Researcher: Which surface of the target, a DinB family protein from Deinococcus, does this nanobody cover?

The target: MVRTNGRINAAMIDGLEPDDWNLTDGLGGESIRDQLTHIAHFRYGWLKELAPEHMGNARATMKRGDDGSIQMLISEPEDIKTSLLDGDEAAFQAVQAAKAQGRSFEGYADPAMILARTLAHDANHRGTIMSVLRINGRKRPEIRQAMYGLWGEE

The starting nanobody: QVQLVESGGGLVQAGGSLRLSCAASGRTYGLSVMGWFRQAPGKERESVAAIGVYIGRTHYADSVKGRFTISRDNSKNTVYLQMNSLKPEDTAVYYCAANYRGRYFEAEYMQYWGQGTQVTVSS

This is the structural model for those sequences.
């Protein structure tokens, strides 16, 4: 589940053209780049709080600056993709360990529920990214195909 | 780190066929592109063919279109180059290469290189 979702995110990253990355909705929303960086950071955020012993190679992709602003720690598509995939692997291991021990995370009766929340978080960002592409007149058929087609391959 | 190992090179008569393989090992998830380059004696290294790992897009040099086919197996760690209708001009060392950089197929964007396999096409 989380690994297939990660492959969809990687396919989205690989399918974007160079001039797509800084596109926004023109209404003050985040760029496609920043949204993908948030996807990558989400796993790091909950792993750090709920399962710090399972961080693996998960790492922050953003931080809060001294002035309270959000600062991006990375910007290159390659770094965003590898951070996201490393976070997914750590998340998978954390949930597998919790299930094997008959345990869950604080606030979750079922450890698999944090993966469901992660998928929902990512899907919301991907839907927004597709809308940003559409508003800017960008057709990316390979991305759309990956978003729906990869779930049956595993 | 990613390690790339080529195999399948050799001597073949003009008009013949060869199939090259490239096995990737190490940190292979997240690779964007795998492909083949070649270098003949006294010439610059040139792109031959490449394939996207997550997006299945292919790229071919004009000189090999219709004769060479790049593919990737279900394991996603091995790419193949089927070379048909070989010509003496195809004689070169063939290198496997890979990157994490998305859609870039040019040699300067490749981050990992194999050691190469010799292909010799006799007339």
């Amino acid at each position: 589940m989380v690994r297939t979702n990660g492959r969809i995110n990687a396919a989205m990253i690989d399918g974007l053209e160079p001039d797509d990355w800084n596109l926004t909705d023109g209404l003050g929303g985040e760029s496609i780049r920043d949204q993908l960086t948030h996807i990558a950071h989400f796993r790091y955020g909950w792993l750090k709080e709920l399962a710090p012993e399972h961080m693996g190679n998960a790492r922050a992709t953003m931080k809060r600056g001294d002035d309270g602003s959000i600062q991006m720690l990375i910007s290159e598509p390659e770094d965003i993709k590898t951070s996201l995939l490393d976070g997914d692997e750590a998340a998978f291991q954390a949930v597998q360990a919790a299930k094997a021990q008959g345990r869950s995370f604080e606030g979750y009766a079922d450890p698999a529920m944090i993966l469901a929340r992660t998928l929902a978080h990512d899907a919301n960002h991907r839907g927004t990214i597709m809308s940003v592409l559409r508003i800017n007149g960008r057709k990316r058929p390979e991305i759309r195909q990956a978003m729906y087609g990869l779930w049956g391959e595993e | 780190q990613v390690q790339l190992v080529e195999s399948g090179g050799g001597l073949v008569q003009a008009g013949g066929s060869l199939r090259l393989s490239c096995a990737a090992s190490g940190r292979t998830y997240g690779l964007s592109v795998m492909g083949w380059f070649r270098q003949a004696p006294g010439k610059e290294r040139e792109s031959v063919a490449a394939i996207g790992v997550y997006i299945g897009r292919t790229h071919y040099a004009d000189s090999v279109k219709g004769r060479f086919t790049i593919s990737r197996d279900n394991s996603k760690n091995t790419v193949y180059l089927q070379m048909n209708s070989l010509k003496p001009e195809d004689t070169a060392v063939y290198y496997c290469a890979a990157n994490y950089r998305g859609r870039y197929f040019e040699a300067e964007y490749m981050q990992y290189w194999g050691q190469g396999t010799q292909v010799t096409v006799s007339s």

Modeller: A largely helical, acid-rich face, including target Ala11, Asp14, Glu78, Lys81 and Asp86. Numbering is sequential along each chain, not an antibody scheme. All structures and binding effects here are computed, not measured.

Researcher: What happens with the nanobody's isoleucine 55 to aspartate and arginine 101 to threonine?

Modeller: The pair is predicted to weaken binding, and no reliable pose emerges. Ile55 in CDR2 lay against target Ala11, Asp14, Gly15 and Glu142, while Arg101 in CDR3 formed a salt bridge with Glu78. Adding an acid and removing a base probably both suit this face poorly.

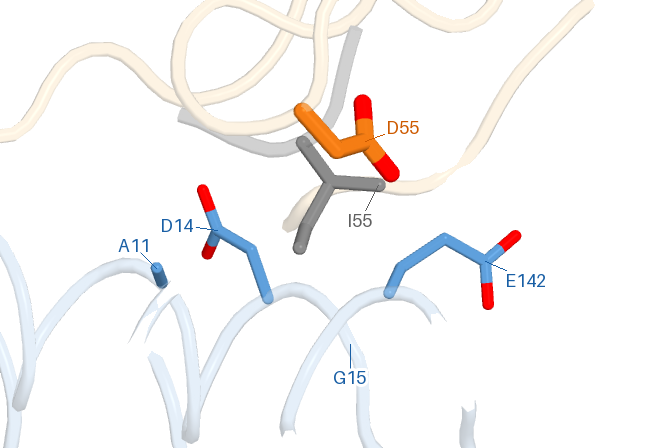
Isoleucine 55 to aspartate, overlaid on the earlier pose near target Ala11, Asp14, Gly15 and Glu142, with the old side chain gray, the new orange and target residues blue. These views use one predicted model apiece and draw its polar contacts as dashes; the text follows the consensus of the predictions, so the two can differ.

Researcher: And glycine 102 to alanine, in CDR3?

Modeller: Computed binding goes up. Glycine only grazed target Asp14, whereas alanine's methyl group rests against it, probably filling a small gap. Nanobody Arg101 also settles against Glu78, though Gln111 loses its hydrogen bond there. This becomes the best design so far.

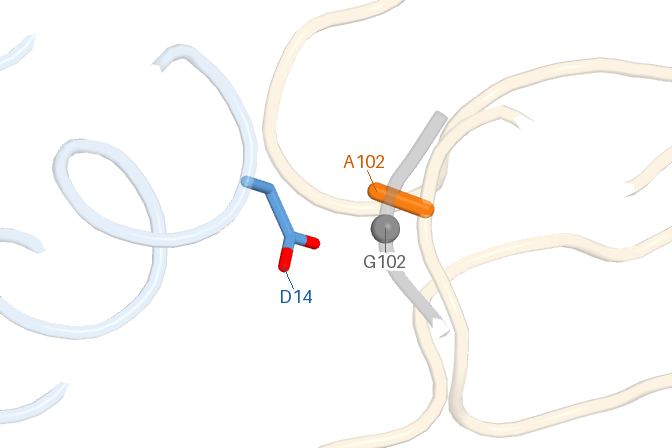
Glycine 102 to alanine, beside target Asp14.

Researcher: Next, glycine 30 to asparagine with tyrosine 100 to arginine?

Modeller: Together they are predicted to strengthen binding, and both carry forward. Position 30 in CDR1 trades a backbone hydrogen bond to target Lys81 for contact with Thr82. Tyr100 had a backbone bond to Lys81 and touched Thr82. Arg100 lies along Glu78, hydrogen-bonds to its backbone and to Thr82, and forms a salt bridge with Asp79. That charge match is a plausible cause, though neither substitution appears alone.

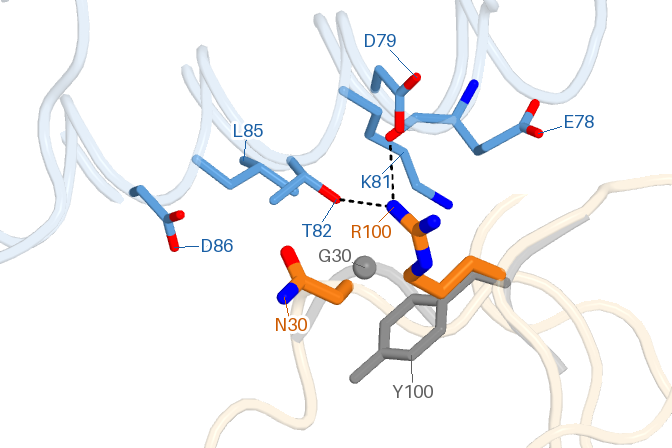
Tyrosine 100 to arginine and glycine 30 to asparagine, near target Glu78, Asp79, Lys81 and Thr82.

Researcher: What about arginine 27 to threonine, asparagine 30 to glutamine and tyrosine 54 to serine?

Modeller: Computed binding falls sharply, with no dependable pose. Arg27 in CDR1 paired with target Asp86, Asn30 touched Thr82, and Tyr54 in CDR2 covered Arg7, Ala10, Ala11 and Asp14. Losing both a salt bridge and a broad ring may be too much.

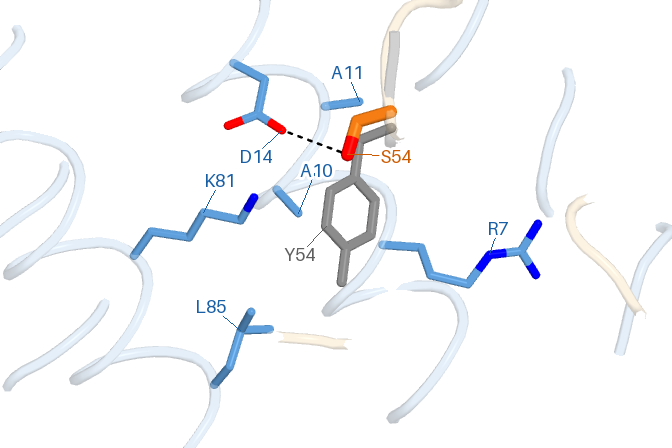
Tyrosine 54 to serine, near target Arg7, Ala10, Ala11 and Asp14.

Researcher: Tyrosine 29 to phenylalanine, serine 32 to glycine and arginine 57 to glycine?

Modeller: These are predicted to weaken binding. In CDR1, Phe29 still meets target Leu85 and Asp86 but lacks the hydroxyl that bonded to Asp86, and Gly32 gives up serine's hydrogen bonds to Asp14 and Lys81. In CDR2, Gly57 loses salt bridges to Glu17 and Glu142. Any of these polar losses could matter.

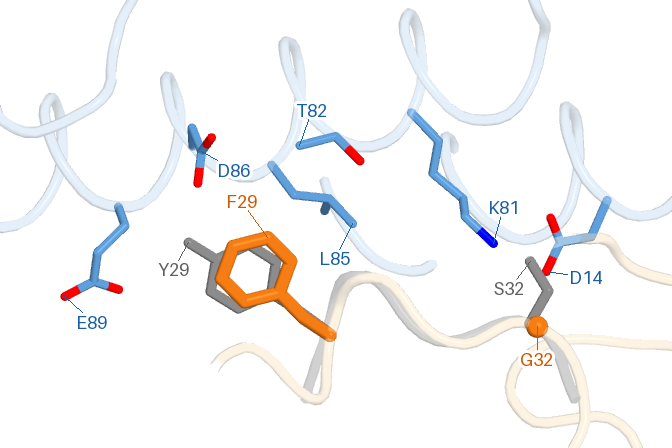
Tyrosine 29 to phenylalanine and serine 32 to glycine, near target Asp14, Lys81, Leu85 and Asp86.

Researcher: How do tyrosine 29 to arginine and arginine 101 to tyrosine fare?

Modeller: Computed binding goes down. Arg29 forms a salt bridge with target Asp86 and reaches Glu89, but leaves Leu85. Tyr101 touches Glu78 without the old salt bridge. The new charge pair apparently cannot offset those losses.

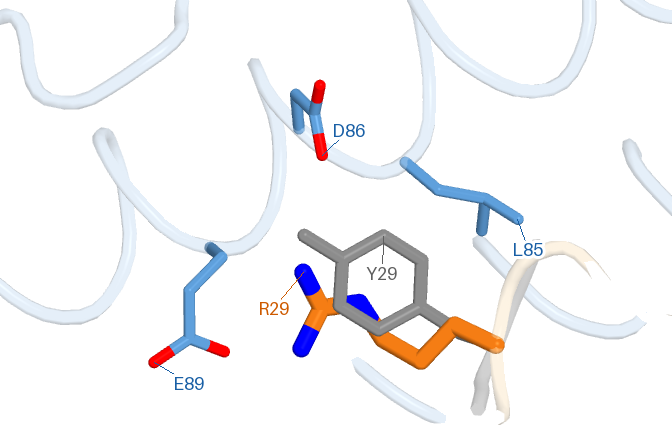
Tyrosine 29 to arginine, near target Leu85, Asp86 and Glu89.

Researcher: And asparagine 30 to isoleucine, arginine 101 to lysine and glutamate 108 to arginine?

Modeller: This round is predicted to strengthen binding, and all three join the best design so far. Ile30 keeps the contact with target Thr82 and restores the backbone bond to Lys81. Lys101 preserves the packing and salt bridge at Glu78. Position 108 in CDR3 makes no lasting contact either way, though its new charge may complement the acidic face. The credit cannot be divided.

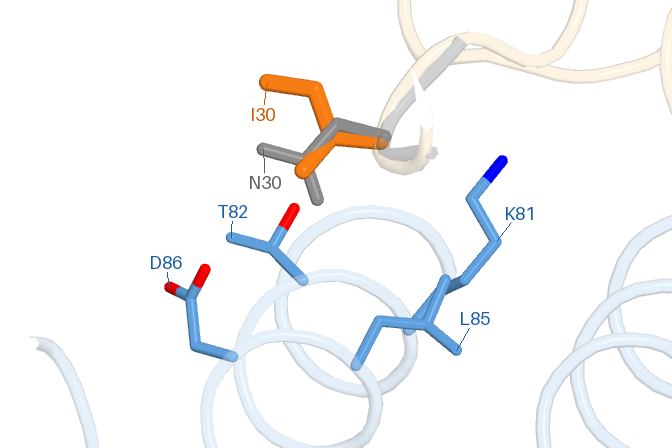
Asparagine 30 to isoleucine, near target Lys81 and Thr82.

Researcher: What of tyrosine 54 to asparagine with arginine 103 to aspartate?

Modeller: Computed binding drops. Asn54 gains a hydrogen bond to target Asp14 but no longer reaches Arg7. Arg103 in CDR3 bonded to the Gly15 backbone and paired with Glu17; aspartate instead puts a negative charge beside Glu17. Repulsion and the missing ring may both contribute.

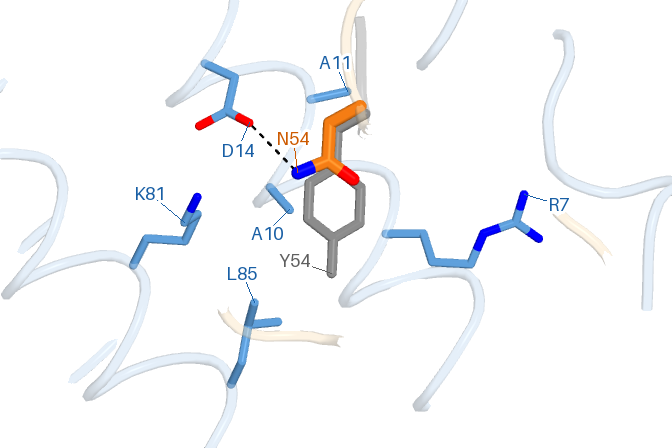
Tyrosine 54 to asparagine, near target Arg7, Ala10, Ala11 and Asp14.

Researcher: Serine 32 to histidine, tyrosine 54 to serine and arginine 100 to glutamate?

Modeller: They are predicted to weaken binding greatly, leaving no trustworthy pose. Histidine may crowd serine's place by target Asp14 and Lys81, Ser54 lacks the ring that covered the helix, and Glu100 would face the acids Glu78 and Asp79.

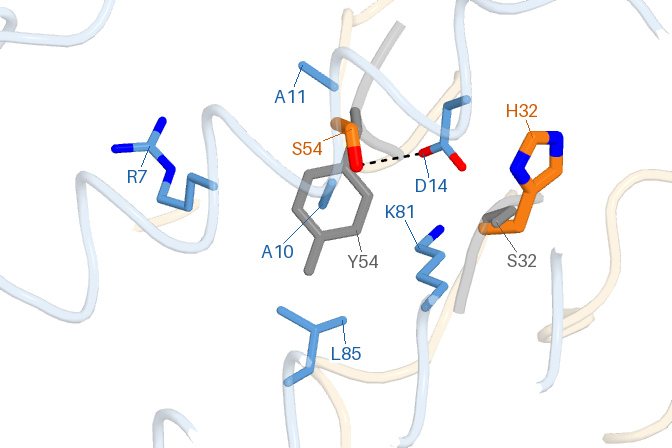
Tyrosine 54 to serine and serine 32 to histidine, near target Arg7, Ala11, Asp14 and Lys81.

Researcher: How about methionine 34 to isoleucine, arginine 103 to glycine and glutamine 111 to glutamate?

Modeller: Computed binding holds about level, so none is adopted. Positions 34 and 111 have no persistent target contact before or after. Gly103 lets go of target Gly15 and Glu17, but nanobody Arg57 picks up Glu17, perhaps compensating.

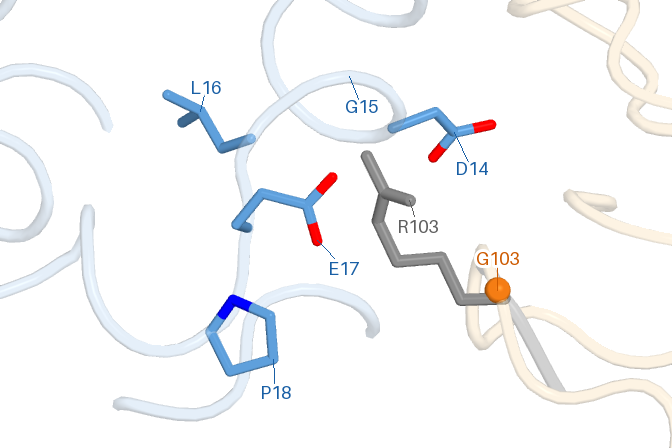
Arginine 103 to glycine, near target Gly15 and Glu17.

Researcher: Isoleucine 55 to threonine, arginine 100 to lysine and arginine 103 to glutamate?

Modeller: Computed binding goes down. Thr55 retains only target Asp14 from isoleucine's patch, and Glu103 loses Gly15 and Glu17. Lys100 makes just a backbone bond to Lys81, abandoning Glu78, Asp79 and Thr82, which suggests that charge alone cannot replace arginine's branched, hydrogen-bonding tip.

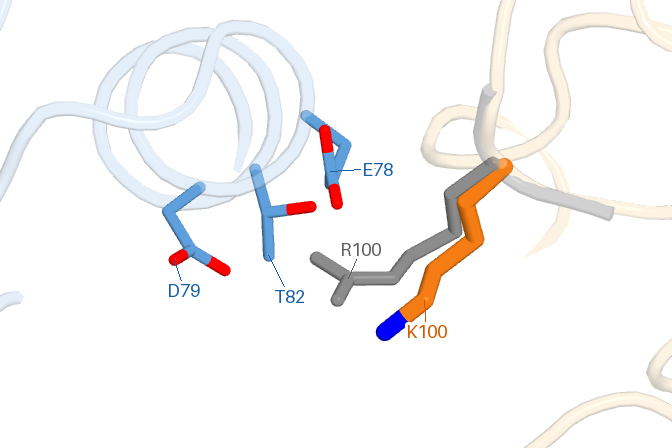
Arginine 100 to lysine, near target Glu78, Asp79 and Thr82.

Researcher: And isoleucine 30 to leucine, serine 32 to arginine and tyrosine 54 to leucine?

Modeller: The set is predicted to weaken binding severely, and the pose becomes uncertain. Arginine may be too bulky where serine bonded to target Asp14 and Lys81, and the leucines may fit poorly at Thr82 and over Ala10 and Ala11. No single cause can be isolated.

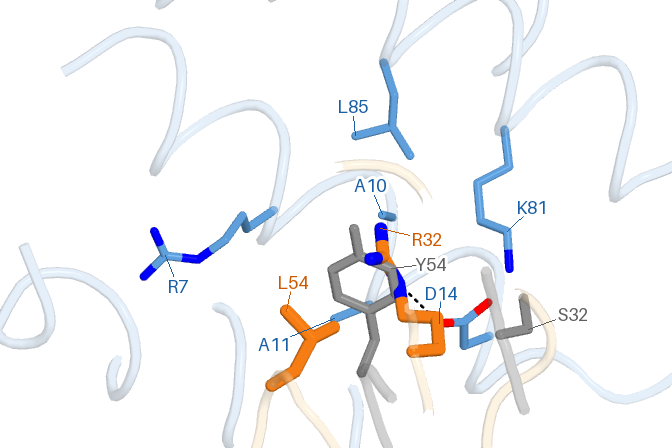
Tyrosine 54 to leucine and serine 32 to arginine, near target Ala10, Ala11, Asp14 and Lys81.

Researcher: What does isoleucine 55 to valine do alone?

Modeller: Computed binding is essentially unchanged, and isoleucine stays. Valine misses target Gly15 but keeps Ala11, Asp14 and Glu142, so a smaller nonpolar branch seems sufficient. A backbone bond to Lys81 passes from nanobody Leu31 to Arg100.

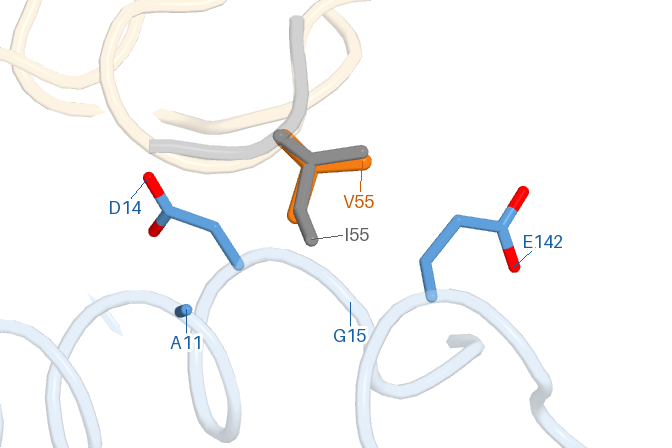
Isoleucine 55 to valine, near target Ala11, Asp14, Gly15 and Glu142.

Researcher: And glutamine 111 to glutamate alone?

Modeller: It is predicted to leave binding about the same, and is not kept. Neither side chain holds onto the target, which probably explains why the acid is tolerated.

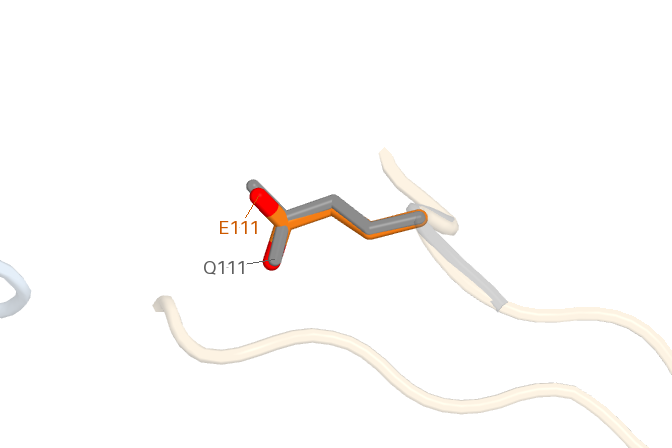
Glutamine 111 to glutamate, with no target residue close enough to draw.

Researcher: Isoleucine 55 to valine with glycine 56 to proline?

Modeller: Computed binding hardly moves, so neither carries forward. Valine again loses only target Gly15, and position 56 stays clear of the target. CDR2 seems to accommodate the rigid proline without benefit.

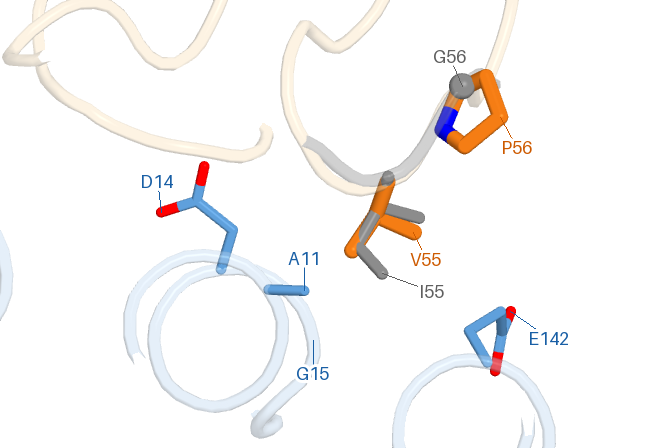
Isoleucine 55 to valine and glycine 56 to proline, near target Ala11, Asp14, Gly15 and Glu142.

Researcher: Which design is best overall?

Modeller: The one with Ile30, Arg100, Lys101, Ala102 and Arg108. It is predicted to bind far more strongly than the start, with moderate confidence in its interface.

Its sequence: QVQLVESGGGLVQAGGSLRLSCAASGRTYILSVMGWFRQAPGKERESVAAIGVYIGRTHYADSVKGRFTISRDNSKNTVYLQMNSLKPEDTAVYYCAANRKARYFEARYMQYWGQGTQVTVSS

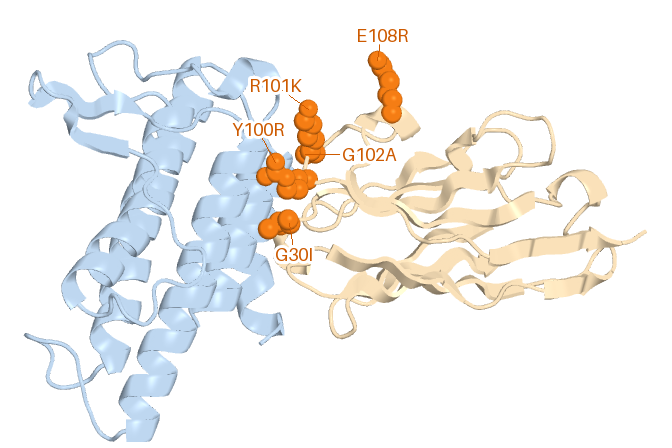
The whole final complex, with the target pale blue, the nanobody pale orange and side chains that differ from the start as orange spheres.

Researcher: So what does this target want from a binder?

Modeller: The predictions favor positive side chains facing its acids: nanobody Arg100 at target Asp79, Lys101 or arginine at Glu78, and the retained Arg27 and Arg57 at Asp86 and Glu142. They favor close packing too, with Ala102 on Asp14, isoleucine or valine at 55 over Ala11, Tyr54 across Arg7 to Asp14, Tyr29 on Leu85 and Ile30 on Thr82. Small, polar Ser32 links Asp14 and Lys81, while Arg103 seems more dispensable.

They disfavor acids at 55, 100 and 103, bulk at 32, and replacing either tyrosine, although those warnings all come from combined substitutions.